Researcher: How does a nanobody grip a helical surface crowded with carboxylates, which are costly to strip of water, alongside a few basic and hydrophobic side chains?

The target is a Pseudonocardiaceae RelE/ParE family toxin: MTYSVKVLRPARKVLEKLARAQPKHAEAIEDAIEDLAEEPRPRCGKPLTGVPGVWRIRVGGYRVCYTINDGELLVLVVTISTRDDVYQMLRRYLGQ

The starting nanobody is: QVQLVESGGALVQPGGSLRLSCAASGFTLSKVNNRWYRQAPGKEREWVAGMAIIRGFPSYEDSVKGRFTISRDDARNTVYLQMNSLKPEDTAVYYCNVRIGVHYWGQGTQVTVSS

Modelled complex:
């Protein structure tokens, strides 16, 4: 069962900056995101504490936060950030 | 049977140009991330350039930015690396790479930049 993976604009902008500045980190993150198409709930992934419906995986020093819609077979990557600012980035996404 | 076949490597003088090709079979290149790596003698294999489906533009290692261009011909299921202004430190075996669950590699093509 293969999910569609879409990356929302805030996370896409982070990937674009990483691809220019730290392409090895961007590569690793891109691979991890692509893997979610085959398994949206990997063993290394966890629900994000305090944010219902959001999952996260860790890639190096980065957190990739995403939602899963099993009915539509869709993974939405909503943020990519460091551990220190993941909740700050999510507050902006959630309109705070 | 995923297969990648690199070609186009040659001996070239500093300042010269080469175009590497990677012909793919057993899968569709436009549906996966495409990458070029290189490995110089005695060194670890290092990433050079990539074309990821999720960001829509190529990326490059700092030392090759402005000199190398990755591109893809979807009709021929082939990815290219145009290498301009070649330097002796670009000497390496160049590998095409895709990841479909696991990494798949070609056998590599030798690029030698020497006077």
């Amino acid at each position: 069962m293969t999910y569609s993976v879409k990356v929302l604009r805030p996370a896409r902008k982070v990937l674009e900056k990483l691809a220019r500045a730290q392409p090895k980190h961007a590569e690793a993150i891109e691979d991890a995101i692509e893997d979610l198409a085959e398994e949206p709930r990997p063993r290394c992934g966890k629900p994000l504490t305090g944010v219902p419906g959001v999952w996260r995986i860790r890639v190096g020093g980065y957190r990739v936060c995403y939602t899963i819609n099993d009915g539509e077979l869709l993974v939405l990557v909503v943020t990519i950030s460091t551990r220190d600012d993941v909740y700050q980035m999510l507050r902006r996404y959630l309109g705070q | 049977q995923v297969q990648l076949v690199e070609s186009g490597g040659a001996l070239v003088q500093p300042g010269g140009s080469l175009r590497l090709s990677c012909a793919a079979s057993g899968f569709t290149l436009s549906k996966v991330n495409n990458r070029w790596y290189r490995q110089a003698p005695g060194k670890e294999r290092e990433w050079v350039a990539g074309m990821a489906i999720i960001r829509g533009f190529p990326s490059y290692e700092d030392s090759v930015k402005g000199r190398f261009t990755i591109s893809r011909d979807d009709a021929r299921n082939t990815v290219y690396l145009q290498m301009n202004s070649l330097k002796p430190e670009d000497t390496a075996v160049y590998y095409c790479n895709v990841r479909i669950g696991v990494h798949y590699w070609g056998q590599g093509t030798q690029v030698t930049v020497s006077s």

Modeller: Every structure and outcome here is computed by prediction, with nothing measured in a lab. Numbering runs sequentially along each chain, without an antibody scheme. Initially, binder Arg35, Arg55 and Arg99 pair with acids on the target's Glu27 to Asp35 helix.

Researcher: The first trial makes the binder replacements N33R and I54F. Asn33 grazes target Glu30, Asp31 and Glu34, while Ile54 lies against Val7, Leu15, Glu30 and Ile33.

Modeller: The pair is expected to help greatly, and both carry forward. Arg33 forms salt bridges with target Glu27, Glu30, Asp31 and Glu34, and Phe54 covers Val5, Val7 and Ile33. Charge matching and hydrophobic burial may both contribute.

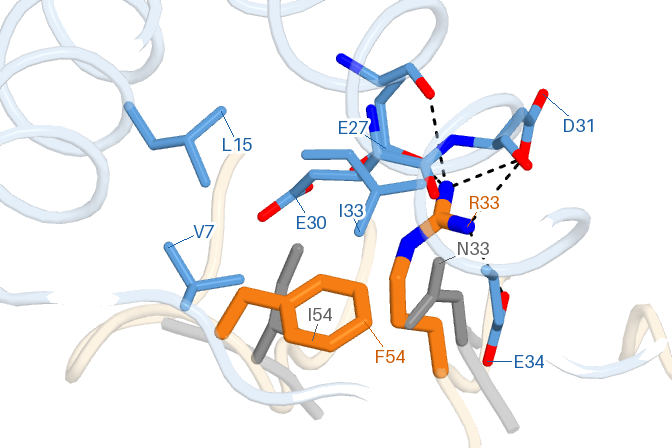
N33R and I54F near target Val7, Glu30 and Ile33, with old side chains gray, new ones orange and target residues blue. Only one of the repeated predictions is pictured each time, with dashes for its possible hydrogen bonds; only those that persist from model to model count as bonds in the text.

Researcher: What about R33E, F54M and R55N? Besides those new contacts, this changes Arg55, which pairs with target Glu27 and Glu30.

Modeller: That is expected to hurt badly, and no reliable pose emerges. Putting an acid among acids while removing two arginines probably causes repulsion.

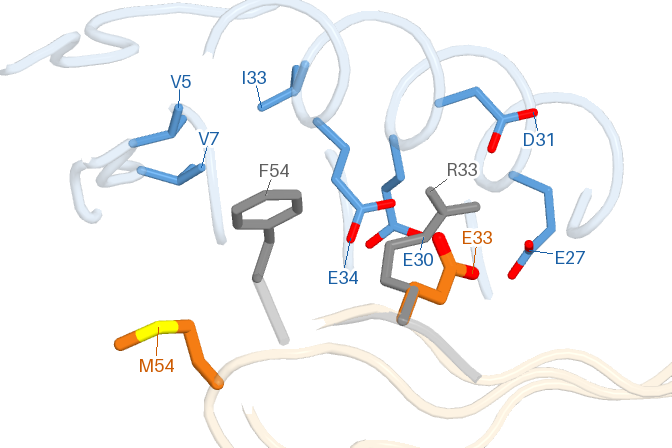
R33E and F54M laid onto the earlier pose, near target Val7, Glu30 and Asp31.

Researcher: And R35K, G50L and F57Y? Arg35 bridges target Glu27 and Asp31, Gly50 skims Glu27, and Phe57 rests on Glu16, Ala19 and Arg20.

Modeller: These are expected to hurt. Lys35 keeps both bridges and Tyr57 adds hydrogen bonds, but binder Trp47, Arg55 and Ser59 lose contacts with target Glu27, which may outweigh the gains.

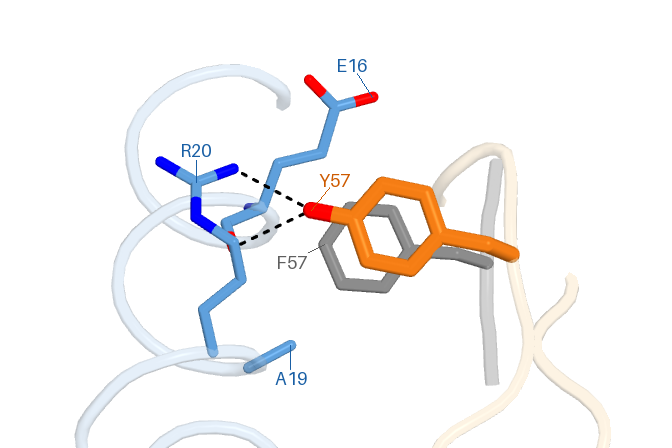
F57Y beside target Glu16, Ala19 and Arg20.

Researcher: How do R35H, F54L and R99H fare? Arg35 and Phe54 sit as before, and Arg99 pairs with target Asp35.

Modeller: They are expected to hurt severely, leaving the pose uncertain. Histidine is shorter than arginine and mostly neutral, so lost salt bridges are a plausible cause.

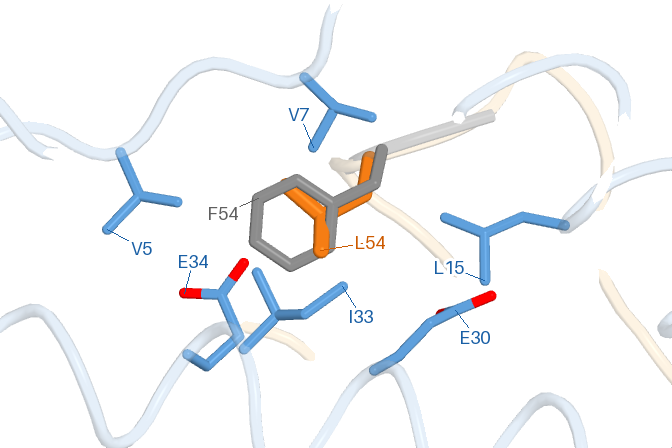
F54L near target Val5, Val7 and Ile33.

Researcher: What of F54Y alone, where the ring touches target Val5, Val7, Glu30, Ile33 and Glu34?

Modeller: The added hydroxyl is expected to hurt. Tyr54 loses the Glu30 contact, and binder Arg55 and Ser59 lose their bonds to target Glu27. A polar tip probably suits this greasy patch poorly.

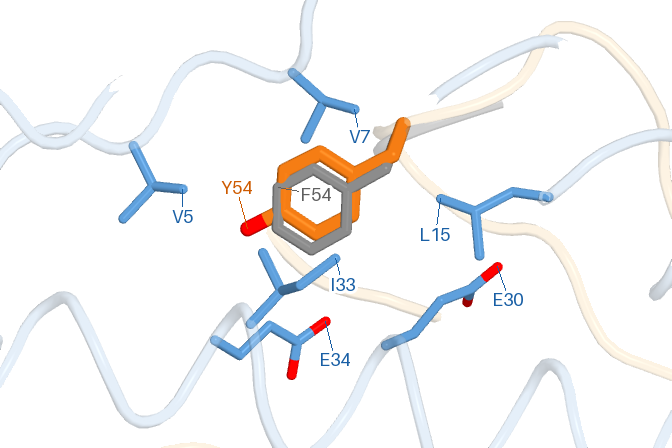
F54Y near target Val7, Glu30 and Ile33.

Researcher: Take R33L, R99Y and V102R. Both arginines engage the target's acidic helix, while Val102 has no steady partner.

Modeller: This set is expected to hurt greatly, with no dependable pose. A new charge at position 102 apparently cannot replace two well-placed ones.

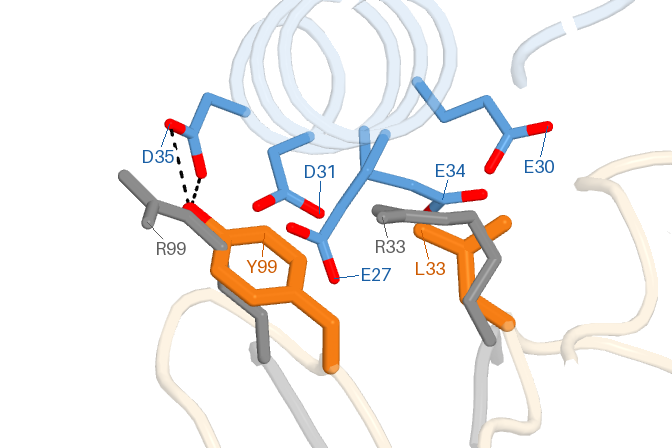
R33L and R99Y near target Glu30, Asp31 and Asp35.

Researcher: What about G50R, I53Y and F57Y? Gly50 and Ile53 brush target Glu27 and Glu34 respectively, and Phe57 lies along Glu16, Ala19 and Arg20.

Modeller: Together they are expected to hurt a great deal. All three add bulk, so crowding is possible, but there is no trustworthy pose to explain the result.

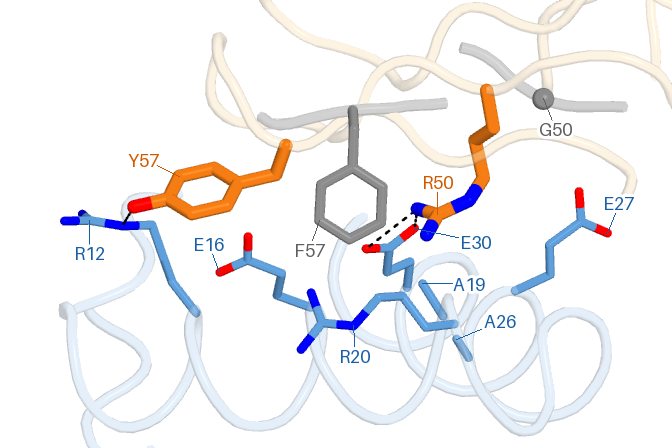
G50R and F57Y near target Glu16, Arg20 and Glu27.

Researcher: And F57T with R99Y, changing that same ring and the arginine against target Asp31 and Asp35?

Modeller: The combination is expected to hurt heavily, and the nanobody cannot be placed reliably. Lost ring packing, the lost Asp35 bridge or both could be responsible.

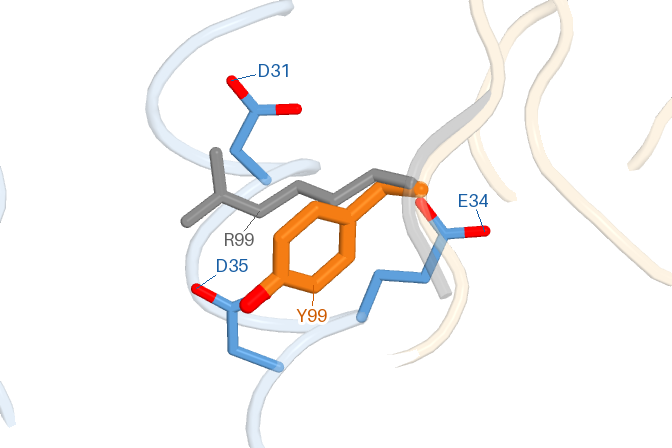
R99Y laid onto the earlier pose, near target Asp31, Glu34 and Asp35.

Researcher: Consider N34T, A52S and F57T. Binder Asn34 has no steady contact, Ala52 grazes target Glu30, and Phe57 still covers Glu16, Ala19 and Arg20.

Modeller: This trial is expected to help, and all three join the best design so far. Ser52 hydrogen-bonds to target Glu30 and Thr57 to Glu16, while Thr34 has no steady partner. Small hydroxyl side chains seem to suit these carboxylates, though no single replacement can be credited.

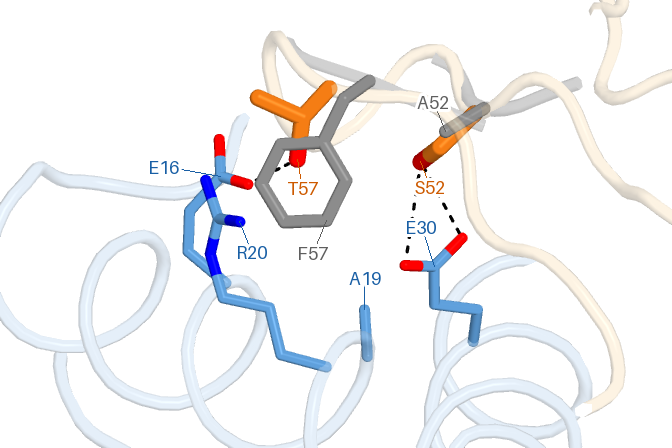
A52S and F57T near target Glu16, Arg20 and Glu30.

Researcher: From there, what do S52R, G56H and S59M do? Ser52 bonds to target Glu30, the Gly56 backbone bonds to Glu16, and Ser59 skims Ala19, Pro23 and Glu27.

Modeller: They are expected to hurt sharply. The pose shifts: Arg52 merely leans on target Glu30, Met59 gains packing, His56 has no steady contact, and Phe54 leaves target Glu30 and Ile33. The larger side chains probably displace the loop.

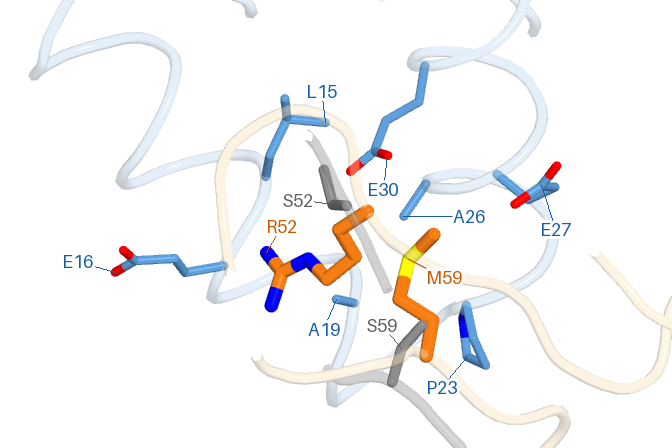
S52R and S59M near target Ala19, Glu27 and Glu30.

Researcher: And G56D alone, at the glycine whose backbone bonds to target Glu16?

Modeller: It is expected to help, and it is kept. Asp56 retains that bond and gains a salt bridge to target Arg12, despite the nearby negative charge of Glu16. Binder Thr57 adds a backbone bond to Glu16. Either the bridge or a less flexible loop could explain the gain.

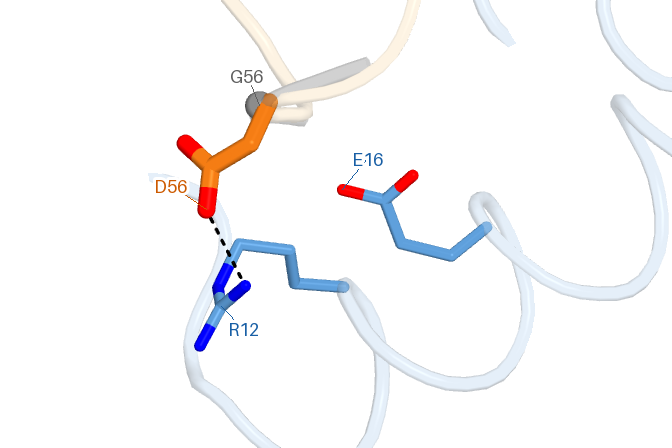
G56D beside target Arg12 and Glu16.

Researcher: What about D56E with R99Y? Asp56 pairs with target Arg12, and Arg99 now with Glu34 and Asp35.

Modeller: The two are expected to hurt. Glu56 keeps only its backbone bond, and Tyr99 touches target Glu34 and hydrogen-bonds to Asp35. Losing salt bridges at both positions may be the cost.

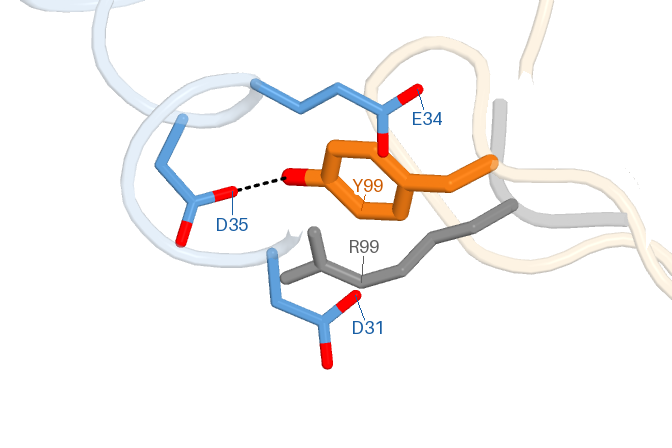
R99Y near target Asp31, Glu34 and Asp35.

Researcher: How about R33H, R35S and T57Q? Arg33 sits among the target's acids, Arg35 bridges target Glu27 and Asp31, and Thr57 bonds to Glu16.

Modeller: These are expected to hurt badly. His33 touches target Glu30 and hydrogen-bonds to Glu34 but forms no salt bridge, Ser35 has no steady partner, and Gln57 only brushes Glu16. The acidic helix is probably left short of opposing charge.

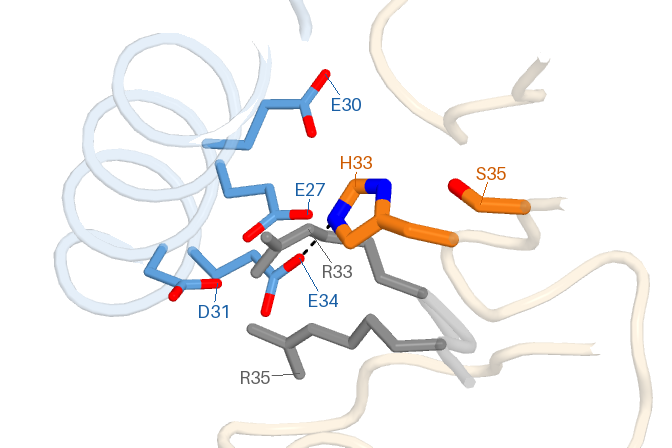
R33H and R35S near target Glu27, Glu30, Asp31 and Glu34.

Researcher: And D56K, R99Y and I100R? Asp56 pairs with target Arg12 and Arg99 with Glu34 and Asp35, while Ile100 has no steady contact.

Modeller: That is expected to make little difference, and it is not adopted. Lys56 keeps the backbone bond but sits near positive target Arg12, Tyr99 bonds to Asp35, and Arg100 finds no steady partner. The contacts don't explain the tie, though the new positive charges near an acidic surface might offset the lost bridges.

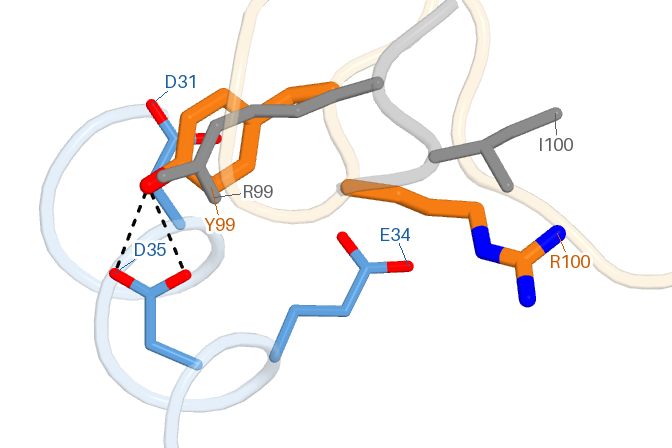
R99Y and I100R with target Asp31, Glu34 and Asp35.

Researcher: What does R35A do alone, where the arginine bridges target Glu27 and Asp31?

Modeller: Alanine there is expected to hurt. It makes no lasting contact, binder Arg33 stops resting against target Asp31, and Asp56 loses its bridge to target Arg12. Arg35 may steady the wider interface as well as supplying charge.

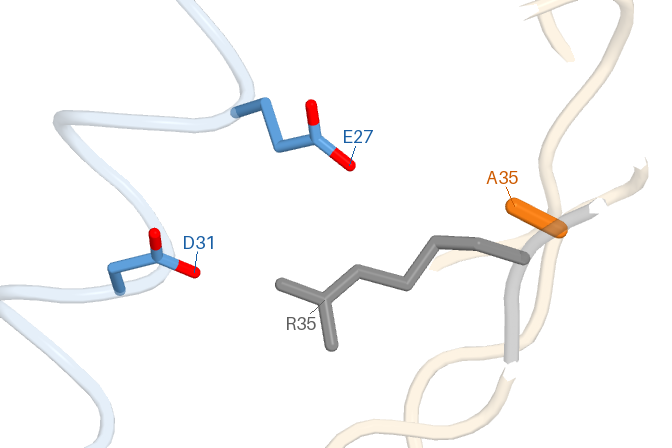
R35A near target Glu27 and Asp31.

Researcher: And F54S, at the ring covering target Val5, Val7, Glu30, Ile33 and Glu34?

Modeller: This one replacement is expected to hurt greatly. Of those contacts Ser54 keeps only Val7, though its backbone bonds to target Arg12. The bridges from binder Arg33 to target Glu30 and from Asp56 to Arg12 also disappear. Serine is probably too small and polar to cover the patch.

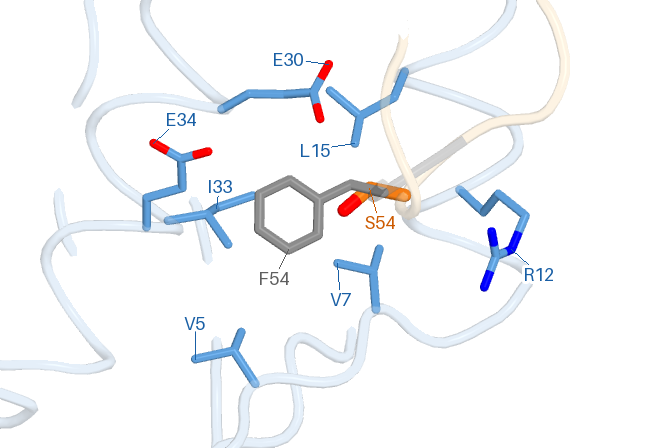
F54S near target Val5, Val7, Arg12 and Ile33.

Researcher: What of G50N with R55L? Gly50 skims target Glu27, while Arg55 lies along Leu15, Glu16 and Ala19 and pairs with Glu30.

Modeller: The pair is expected to hurt severely. Asn50 gains a hydrogen bond to target Glu30, but Leu55 touches only Leu15 and Glu16, and binder Asp56 and Thr57 lose their backbone bonds to Glu16. The missing charge, added bulk at position 50 or both may unsettle the loop.

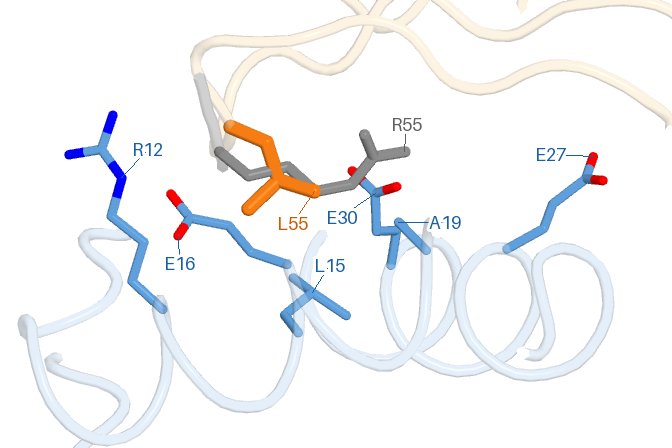
R55L near target Leu15, Glu16, Ala19 and Glu30.

Researcher: Which design is best overall?

Modeller: The one carrying N33R, N34T, A52S, I54F, G56D and F57T. Together they are expected to help greatly relative to the start, and the interface is predicted with confidence.

Its sequence is: QVQLVESGGALVQPGGSLRLSCAASGFTLSKVRTRWYRQAPGKEREWVAGMSIFRDTPSYEDSVKGRFTISRDDARNTVYLQMNSLKPEDTAVYYCNVRIGVHYWGQGTQVTVSS

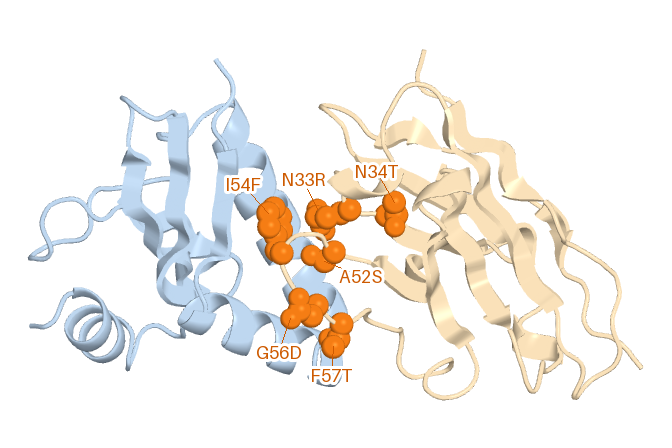
The whole final complex, with the target pale blue, the binder pale orange and the side chains that differ from the start as orange spheres.

Researcher: So what does this target want from a binder?

Modeller: The predictions favor long, positive side chains facing the acidic helix: binder Arg33 and Arg35 in CDR1, Arg55 in CDR2 and, less certainly, Arg99 in CDR3. Against target Val5, Val7 and Ile33 they favor a nonpolar ring at binder position 54, with phenylalanine ahead of tyrosine and far ahead of serine. Around it they favor short polar residues: Ser52 for target Glu30, Asp56 for Arg12 and Thr57 for Glu16. They disfavor stripping charge from CDR1, and every combination adding bulk at position 50 or a large side chain at 52 fares worse. Only positions 35, 54 and 56 are changed in isolation, so the other preferences are inferred from grouped replacements.